# Nanobody mutations against the acyl carrier protein of Endobacter medicaginis

Target sequence: MTEYDEMVGAIAEVVRSLGKAEVPAGLVITDETRLADDLKLDSLAVMDFVMALENRFDLVIPMDELTEVVSVGDLARLLLGHLKTQSAG

Starting nanobody (numbered sequentially along the chain): QVQLQESGGGLVQPGGSLRLSCAASGRITGYYAISWFRQAPGKEREFVAVAFNVFGMKFYADSVQGRFTVSRDDAKNTVYLQMNSLKPEDTAVYYCAITIFYSRYNYEEYWGQGTQVTVSS

Predicted starting complex, target first:
């Protein structure tokens, strides 16, 4: 399993931790899953999701960096980039 | 303070197209959404479309789904509403608004002055 695949799995765990209202029943989360269209996140659930990611990975995620993130894969690449920068410091 | 200026309204024939622009002045960072609303004479203001600055998140009213598209140009600090297949029922003053979210329960809202769209022969 690649670190990318592991990150996708970790993101899926965070998504499911938000409760059933934010995750359609029976949805299989892959790197191609679209964060808005497929996960049915409402405008306020986005804040909870980002906070959960920050807590899970001990990161600060500027909301401005999320403007081009559409899929779980996009998010995985962004988070891995942050973790590599953080470990270098 | 954020100021919004709509433009692009006008008179168009049924079946035609218009593109509305909403230019924001001032620095907007963090988590926000830019929305379009409309108000026809004698009616309450109704939601049309919204674009959030994260995850490509967009929503449309049922009455415009498939005909209207909202998009963002971050370089110009501008949001657009592309209106296709216009109907006389789309005649209204169109307003843009921005909502800046600070927390689940704390936000600021700013409104533009509106631009008239008239769909008539």
């Amino acid at each position: 399993m690649t670190e990318y695949d592991e990150m996708v799995g970790a993101i899926a765990e965070v998504v499911r931790s938000l409760g059933k209202a934010e995750v359609p029943a029976g949805l299989v989360i892959t790197d191609e899953t679209r964060l808005a269209d497929d996960l049915k996140l409402d405008s306020l659930a986005v804040m909870d999701f980002v906070m959960a990611l920050e807590n899970r990975f001990d990161l600060v995620i500027p909301m401005d960096e999320l403007t081009e993130v559409v899929s779980v894969g996009d998010l995985a690449r962004l988070l891995l980039g942050h973790l590599k920068t953080q470990s270098a410091g | 303070q954020v100021q919004l200026q709509e433009s692009g309204g006008g008179l168009v024939q049924p079946g035609g197209s218009l593109r509305l622009s909403c230019a924001a002045s001032g620095r907007i960072t963090g988590y926000y959404a830019i929305s379009w609303f409309r108000q026809a004479p004698g009616k309450e203001r109704e939601f049309v479309a919204v674009a959030f600055n994260v995850f490509g998140m967009k929503f449309y009213a049922d009455s415009v789904q498939g005909r209207f598209t909202v998009s963002r140009d971050d370089a110009k600090n501008t949001v657009y509403l592309q209106m296709n297949s216009l109907k006389p029922e789309d005649t209204a003053v169109y307003y843009c608004a921005i909502t800046i979210f600070y927390s689940r329960y704390n936000y600021e809202e700013y409104w533009g002055q509106g631009t008239q769209v008239t769909v008539s022969s």

All structures and binding outcomes here came from computational predictions rather than measurements.

## Phenylalanine 101 to serine, arginine 104 to lysine

In the nanobody's CDR3, Phe101 grazed target Met47, while Arg104 formed a salt bridge with target Asp48 and packed against Leu44, hydrogen-bonding to its backbone. The mutant was expected to reduce affinity sharply. No reliable binding arrangement emerged, and neither mutation could be blamed individually.

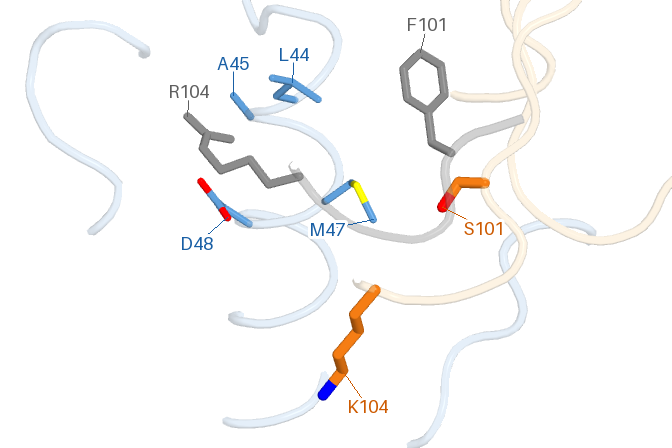
Arginine 104 to lysine and phenylalanine 101 to serine, overlaid on the parent pose near target Leu44, Met47 and Asp48, with old side chains gray, new ones orange and target residues blue. Throughout, dashed lines are the polar contacts of just the one model drawn; the text goes by what most predictions agree on, which may be fewer bonds.

## Asparagine 53 to isoleucine, phenylalanine 101 to threonine

CDR2 residue Asn53 lay at the edge of target Asp64, Leu66 and Thr67, and Phe101 beside target Met47. A large loss of affinity was expected, again without a dependable pose. Removal of the Phe101 ring, shared with the previous mutant, was a possible cause.

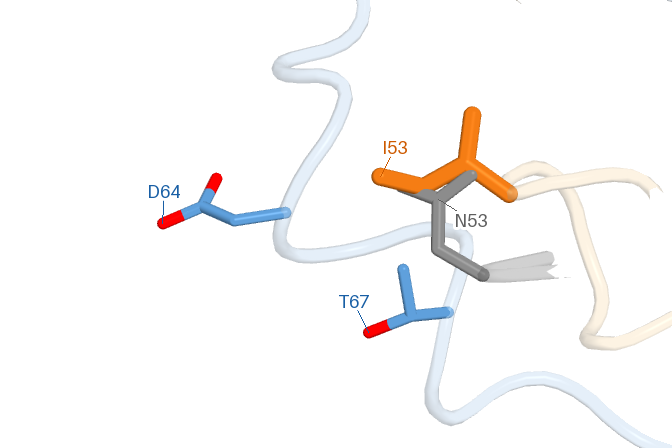
Asparagine 53 to isoleucine near target Asp64 and Thr67.

## Asparagine 53 to tyrosine, phenylalanine 55 to aspartate

Asn53 was peripheral, but its CDR2 neighbor Phe55 packed against target Leu35, Leu41, Val46, Phe49, Leu66 and Val69. Together the mutations were expected to reduce affinity greatly. The complex could not be modelled with confidence, plausibly because burying a carboxylate among hydrophobic side chains is costly.

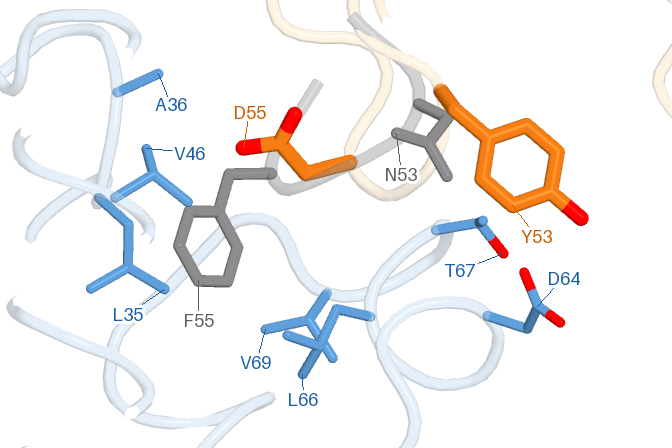
Phenylalanine 55 to aspartate and asparagine 53 to tyrosine, overlaid on the parent pose near target Leu35, Val46, Leu66 and Val69.

## Phenylalanine 52 to glutamate, arginine 104 to tyrosine

Phe52 in CDR2 rested on target Ser43, and Arg104 paired with target Asp48. Expected affinity fell steeply, and the pose was uncertain. Adding a negative charge while removing a positive one probably suited this acidic surface poorly.

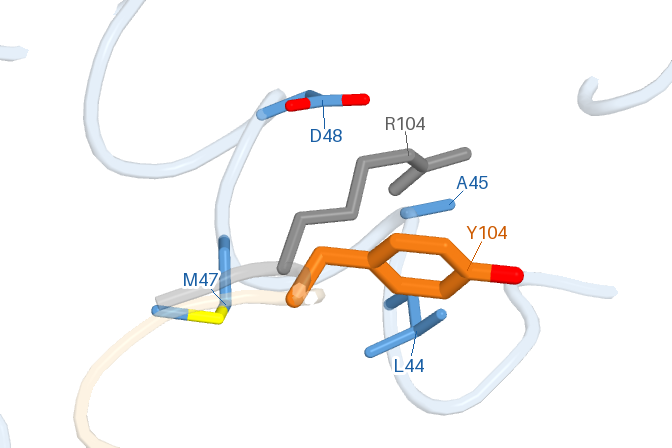
Arginine 104 to tyrosine, overlaid on the parent pose near target Leu44, Met47 and Asp48.

## Alanine 33 to glutamate

Ala33 in CDR1 had no persistent target contact. Its replacement was expected to reduce affinity, so the starting design remained the parent sequence. Glu33 only brushed target Ser43, and the nanobody's Gly30 lost a backbone hydrogen bond to target Asp64. The carboxylate apparently lacked a good partner in this setting.

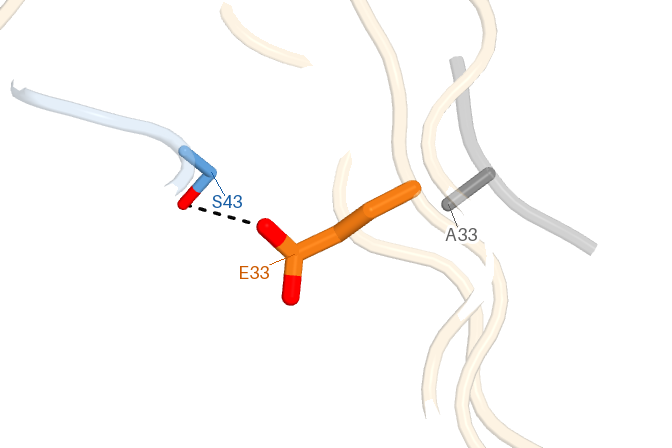
Alanine 33 to glutamate near target Ser43.

## Phenylalanine 52 to isoleucine, methionine 57 to glycine

Phe52 contacted target Ser43, while Met57, also in CDR2, packed against target Ala36 and Val46. The pair was expected to enhance affinity and was carried forward. Ile52 reached both Asp42 and Ser43, whereas Gly57 merely skimmed Ala36. The nanobody's Phe59 gained packing against target Lys40 and Leu41, and Phe101 against target Ser43. Smaller side chains may have let the surrounding residues settle closer.

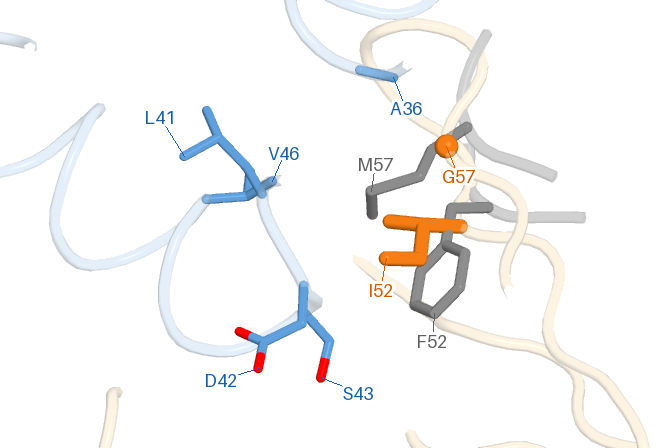
Methionine 57 to glycine and phenylalanine 52 to isoleucine near target Ala36, Asp42, Ser43 and Val46.

## Glycine 30 to alanine

In the new parent sequence, Gly30 of CDR1 lightly touched target Met63 and Asp64. Adding a methyl group was expected to reduce affinity. Ala30 kept no stable contact, perhaps because the loop favored a backbone conformation more accessible to glycine.

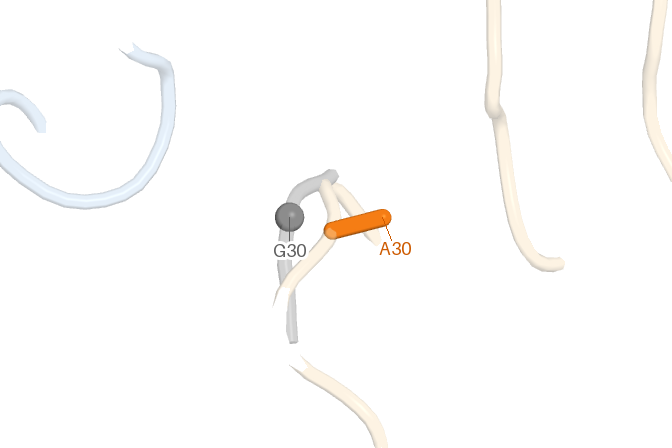
Glycine 30 to alanine, with no target residue close enough to draw.

## Tyrosine 31 to histidine, isoleucine 52 to asparagine, phenylalanine 55 to tryptophan

Tyr31 in CDR1 hydrogen-bonded to the backbone of target Ser43 and packed against Ser43, Val46, Met47 and Met63. Ile52 covered target Asp42 and Ser43, and Phe55 occupied the hydrophobic patch. This combination was expected to reduce affinity substantially and gave no credible pose. Histidine may have been too short, asparagine too polar or tryptophan too bulky.

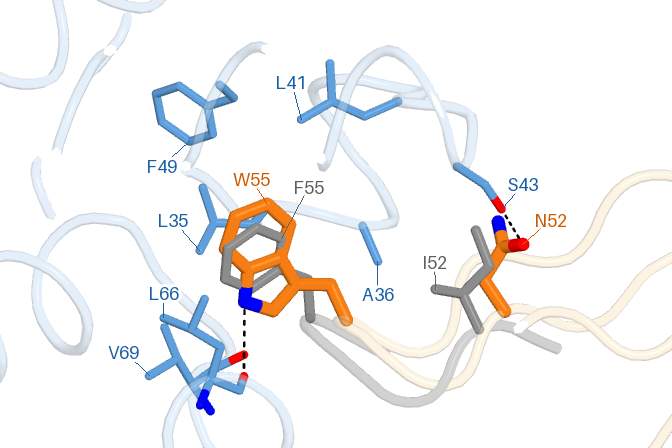
Phenylalanine 55 to tryptophan and isoleucine 52 to asparagine near target Leu35, Ser43, Phe49 and Leu66.

## Tyrosine 31 to arginine, isoleucine 52 to asparagine, phenylalanine 55 to tryptophan

The same nanobody residues, spanning target Ser43 and the hydrophobic patch, were replaced, now with arginine at position 31. Expected affinity was again far below that of the parent sequence, with no trustworthy pose. Arginine's greater reach did not compensate, although the shared mutations obscured its own effect.

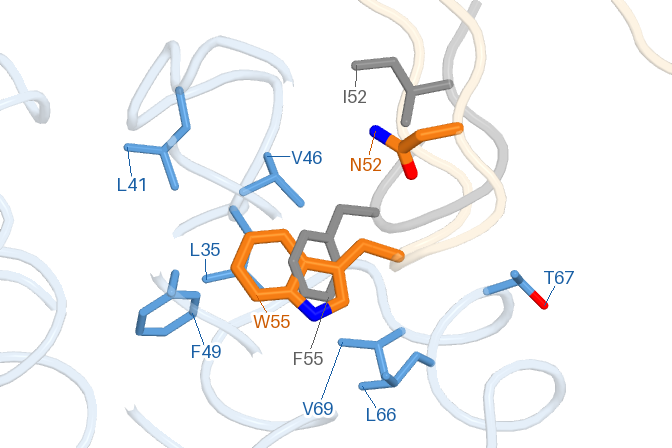
Phenylalanine 55 to tryptophan and isoleucine 52 to asparagine near target Leu35, Val46, Phe49 and Val69.

## Asparagine 106 to serine

Asn106 in CDR3 made no lasting contact with the target. The mutation was expected to leave affinity essentially unchanged and was not retained. Ser106 also stayed clear, consistent with a position outside the interface.

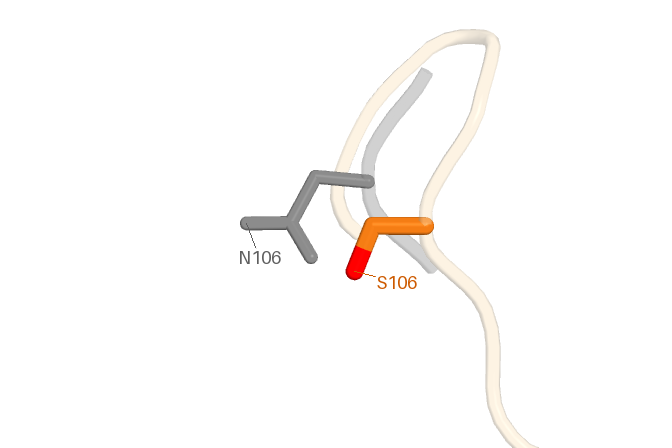
Asparagine 106 to serine, with no target residue within drawing range.

## Glycine 30 to asparagine, glycine 57 to tyrosine, phenylalanine 101 to histidine

Gly30 bordered target Met63 and Asp64, Gly57 bordered target Ala36, and Phe101 packed against target Ser43 and Met47. The mutant was expected to reduce affinity severely. Tyr57 made extensive contacts, including hydrogen bonds to the backbone of target Leu35 and Leu41, but the pose shifted. The nanobody's Tyr31 lost its hold on target Ser43 and Val46, and His101 only grazed Met47. The new contacts apparently could not replace those displaced.

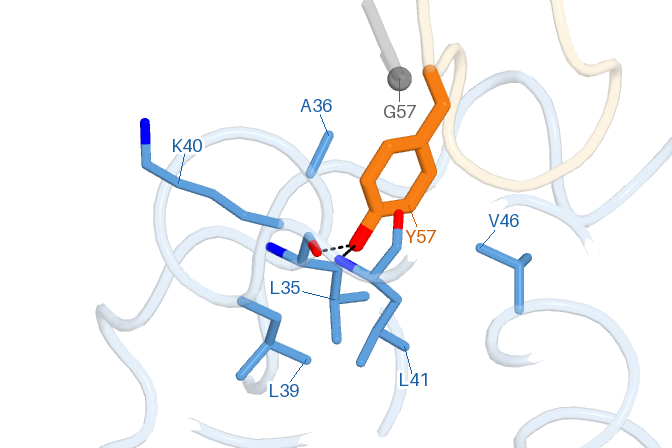
Glycine 57 to tyrosine near target Leu35, Ala36, Lys40 and Leu41.

## Phenylalanine 101 to valine

The ring of nanobody Phe101 spanned target Ser43 and Met47. This mutation alone was expected to reduce affinity greatly. Val101 retained Met47 but no longer packed against Ser43, suggesting that hydrophobicity was insufficient without the reach of a large ring. The earlier serine, threonine and histidine mutants fitted that interpretation.

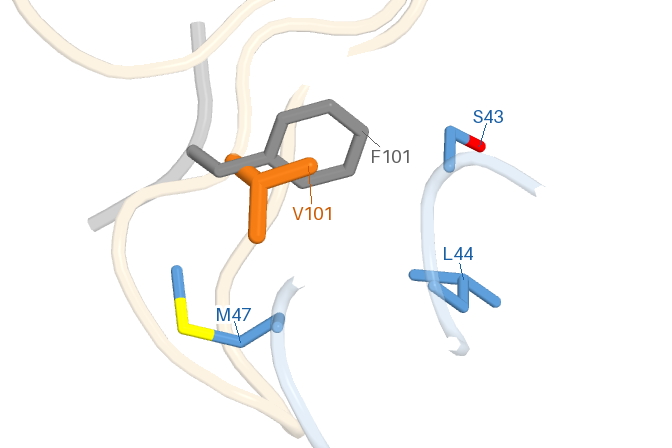
Phenylalanine 101 to valine near target Ser43, Leu44 and Met47.

## Isoleucine 52 to phenylalanine

Ile52 packed against target Asp42 and Ser43. Restoring the original residue while keeping Gly57 was expected to reduce affinity. Phe52 packed only against Ser43, while nanobody Tyr31 lost packing with Ser43 and Phe59 with target Leu41 and Asp42. Isoleucine therefore contributed in its own right, probably by leaving its neighbors room.

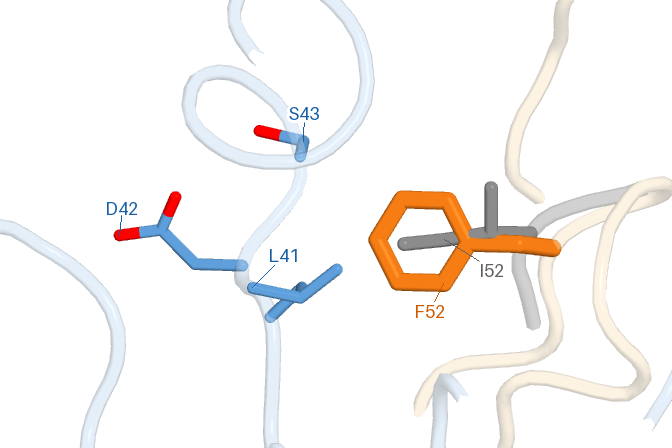
Isoleucine 52 to phenylalanine near target Leu41, Asp42 and Ser43.

## Glycine 56 to serine, serine 103 to tyrosine, arginine 104 to histidine

Gly56 in CDR2 lay close to target Ala36 and Val69. In CDR3, Ser103 brushed target Met47 and Arg104 paired with target Asp48. A marked drop in affinity was expected. Ser56 and Tyr103 made only glancing contacts, and His104 none that persisted. Although nanobody Tyr105 gained packing against Asp48, the lost salt bridge likely mattered, since histidine is shorter and usually uncharged.

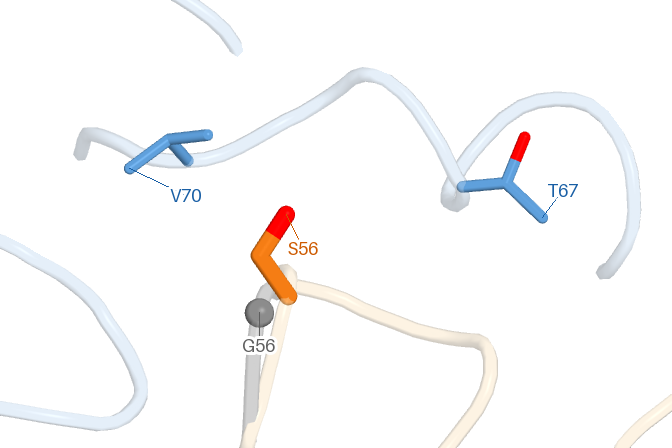
Glycine 56 to serine near target Thr67 and Val70.

## Tyrosine 31 to glycine, isoleucine 52 to leucine, phenylalanine 59 to glutamine

Tyr31 and Ile52 flanked target Ser43, and Phe59 in CDR2 lay along the target's Lys40–Asp42 loop. These mutations were expected to reduce affinity by a wide margin. Gln59 hydrogen-bonded to that loop's backbone and Leu52 packed against target Ser43 and Val46, but Gly31 only skimmed Met63. Nanobody Phe55 also lost its backbone hydrogen bond with target Leu66. The lost aromatic packing probably outweighed the polar gains.

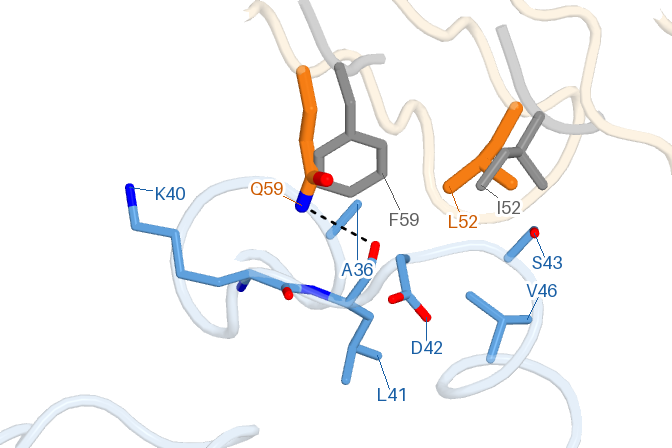
Phenylalanine 59 to glutamine and isoleucine 52 to leucine near target Lys40, Leu41, Asp42 and Ser43.

## Phenylalanine 101 to tyrosine, serine 103 to threonine, arginine 104 to lysine

Phe101 covered target Ser43 and Met47, Ser103 bordered Met47, and Arg104 bridged to target Asp48. The mutant was expected to enhance affinity and became the parent sequence. Tyr101 kept the ring's packing and added a hydrogen bond to Ser43, Thr103 remained peripheral, and Lys104 preserved the salt bridge. The added hydroxyl was a plausible but unisolated cause. Tolerance of lysine here also pointed toward Ser101 as the problem in the first mutant.

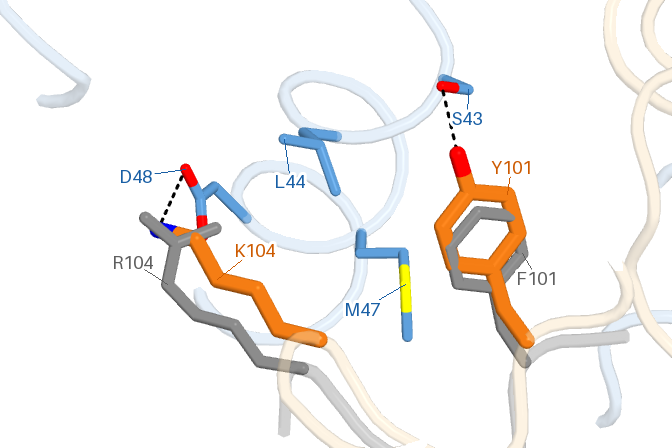
Phenylalanine 101 to tyrosine and arginine 104 to lysine near target Ser43, Met47 and Asp48.

## Tyrosine 31 to phenylalanine

Nanobody Tyr31 combined broad packing with a hydrogen bond to the backbone of target Ser43. Removing its hydroxyl was expected to reduce affinity. Phe31 kept the packing but lost that bond, and nanobody Tyr101 lost its own bond to Ser43. The hydroxyl apparently helped organize the polar contacts around this serine.

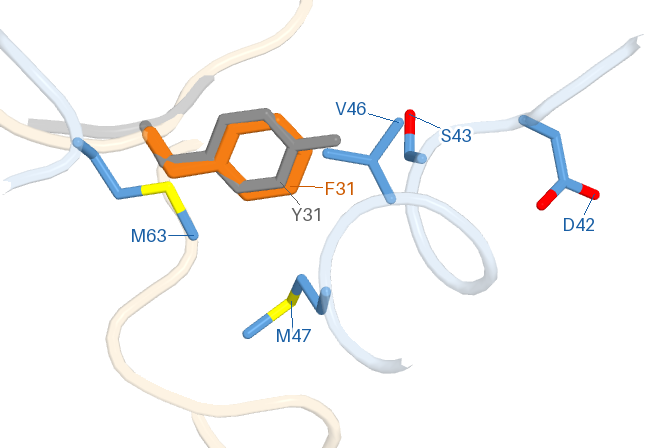
Tyrosine 31 to phenylalanine near target Ser43, Val46, Met47 and Met63.

## Alanine 33 to glutamate in the Tyr101 parent sequence

Ala33 still had no persistent target contact. This time glutamate was expected to enhance affinity, and it was retained. Glu33 now hydrogen-bonded to target Ser43. The intervening mutations had probably reshaped its surroundings so that the carboxylate could accept this bond.

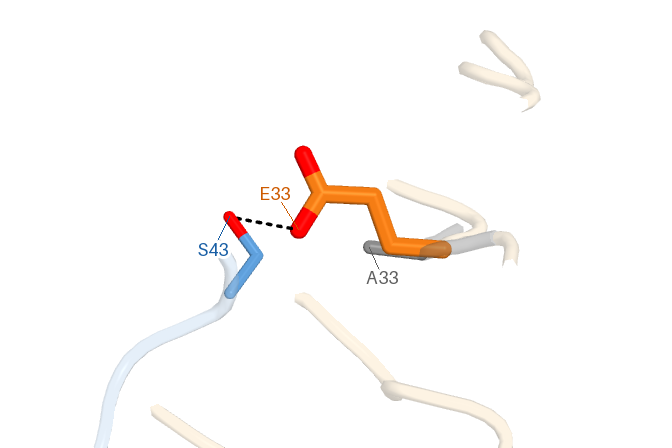
Alanine 33 to glutamate near target Ser43.

## Final design and interface preferences

The best design carried Glu33, Ile52, Gly57, Tyr101, Thr103 and Lys104. It was expected to enhance affinity greatly over the starting nanobody, although confidence in its modelled interface was only moderate.

Final sequence: QVQLQESGGGLVQPGGSLRLSCAASGRITGYYEISWFRQAPGKEREFVAVAINVFGGKFYADSVQGRFTVSRDDAKNTVYLQMNSLKPEDTAVYYCAITIYYTKYNYEEYWGQGTQVTVSS

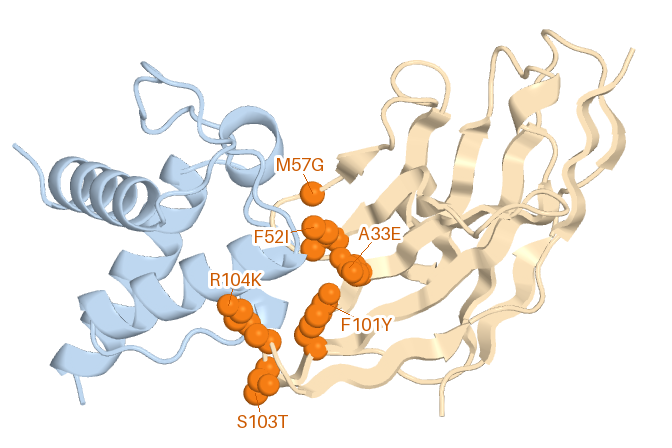
The final complex, with the target pale blue, the nanobody pale orange and side chains differing from the start as orange spheres.

The predictions favored surrounding the target's helical Ser43 with hydrogen-bonding partners. Nanobody Tyr31 and Tyr101 supplied hydroxyls while packing against the adjacent nonpolar surface, including target Met47. Glu33 joined them, but helped only in the later background.

On the hydrophobic patch of target Leu35, Val46, Phe49, Leu66 and Val69, the predictions favored keeping nanobody Phe55, with Val54 alongside. Compact Ile52, accompanied by Gly57, let Phe59 lie against the target's Lys40–Asp42 loop. A long, positively charged side chain at nanobody position 104 suited target Asp48.

The predictions disfavored shrinking nanobody position 101, removing the Tyr31 hydroxyl, restoring Phe52 or replacing Gly30. Charge or extra bulk at position 55, a large ring at 57 and loss of the charge at 104 also appeared unfavorable, although these were tested only alongside other mutations.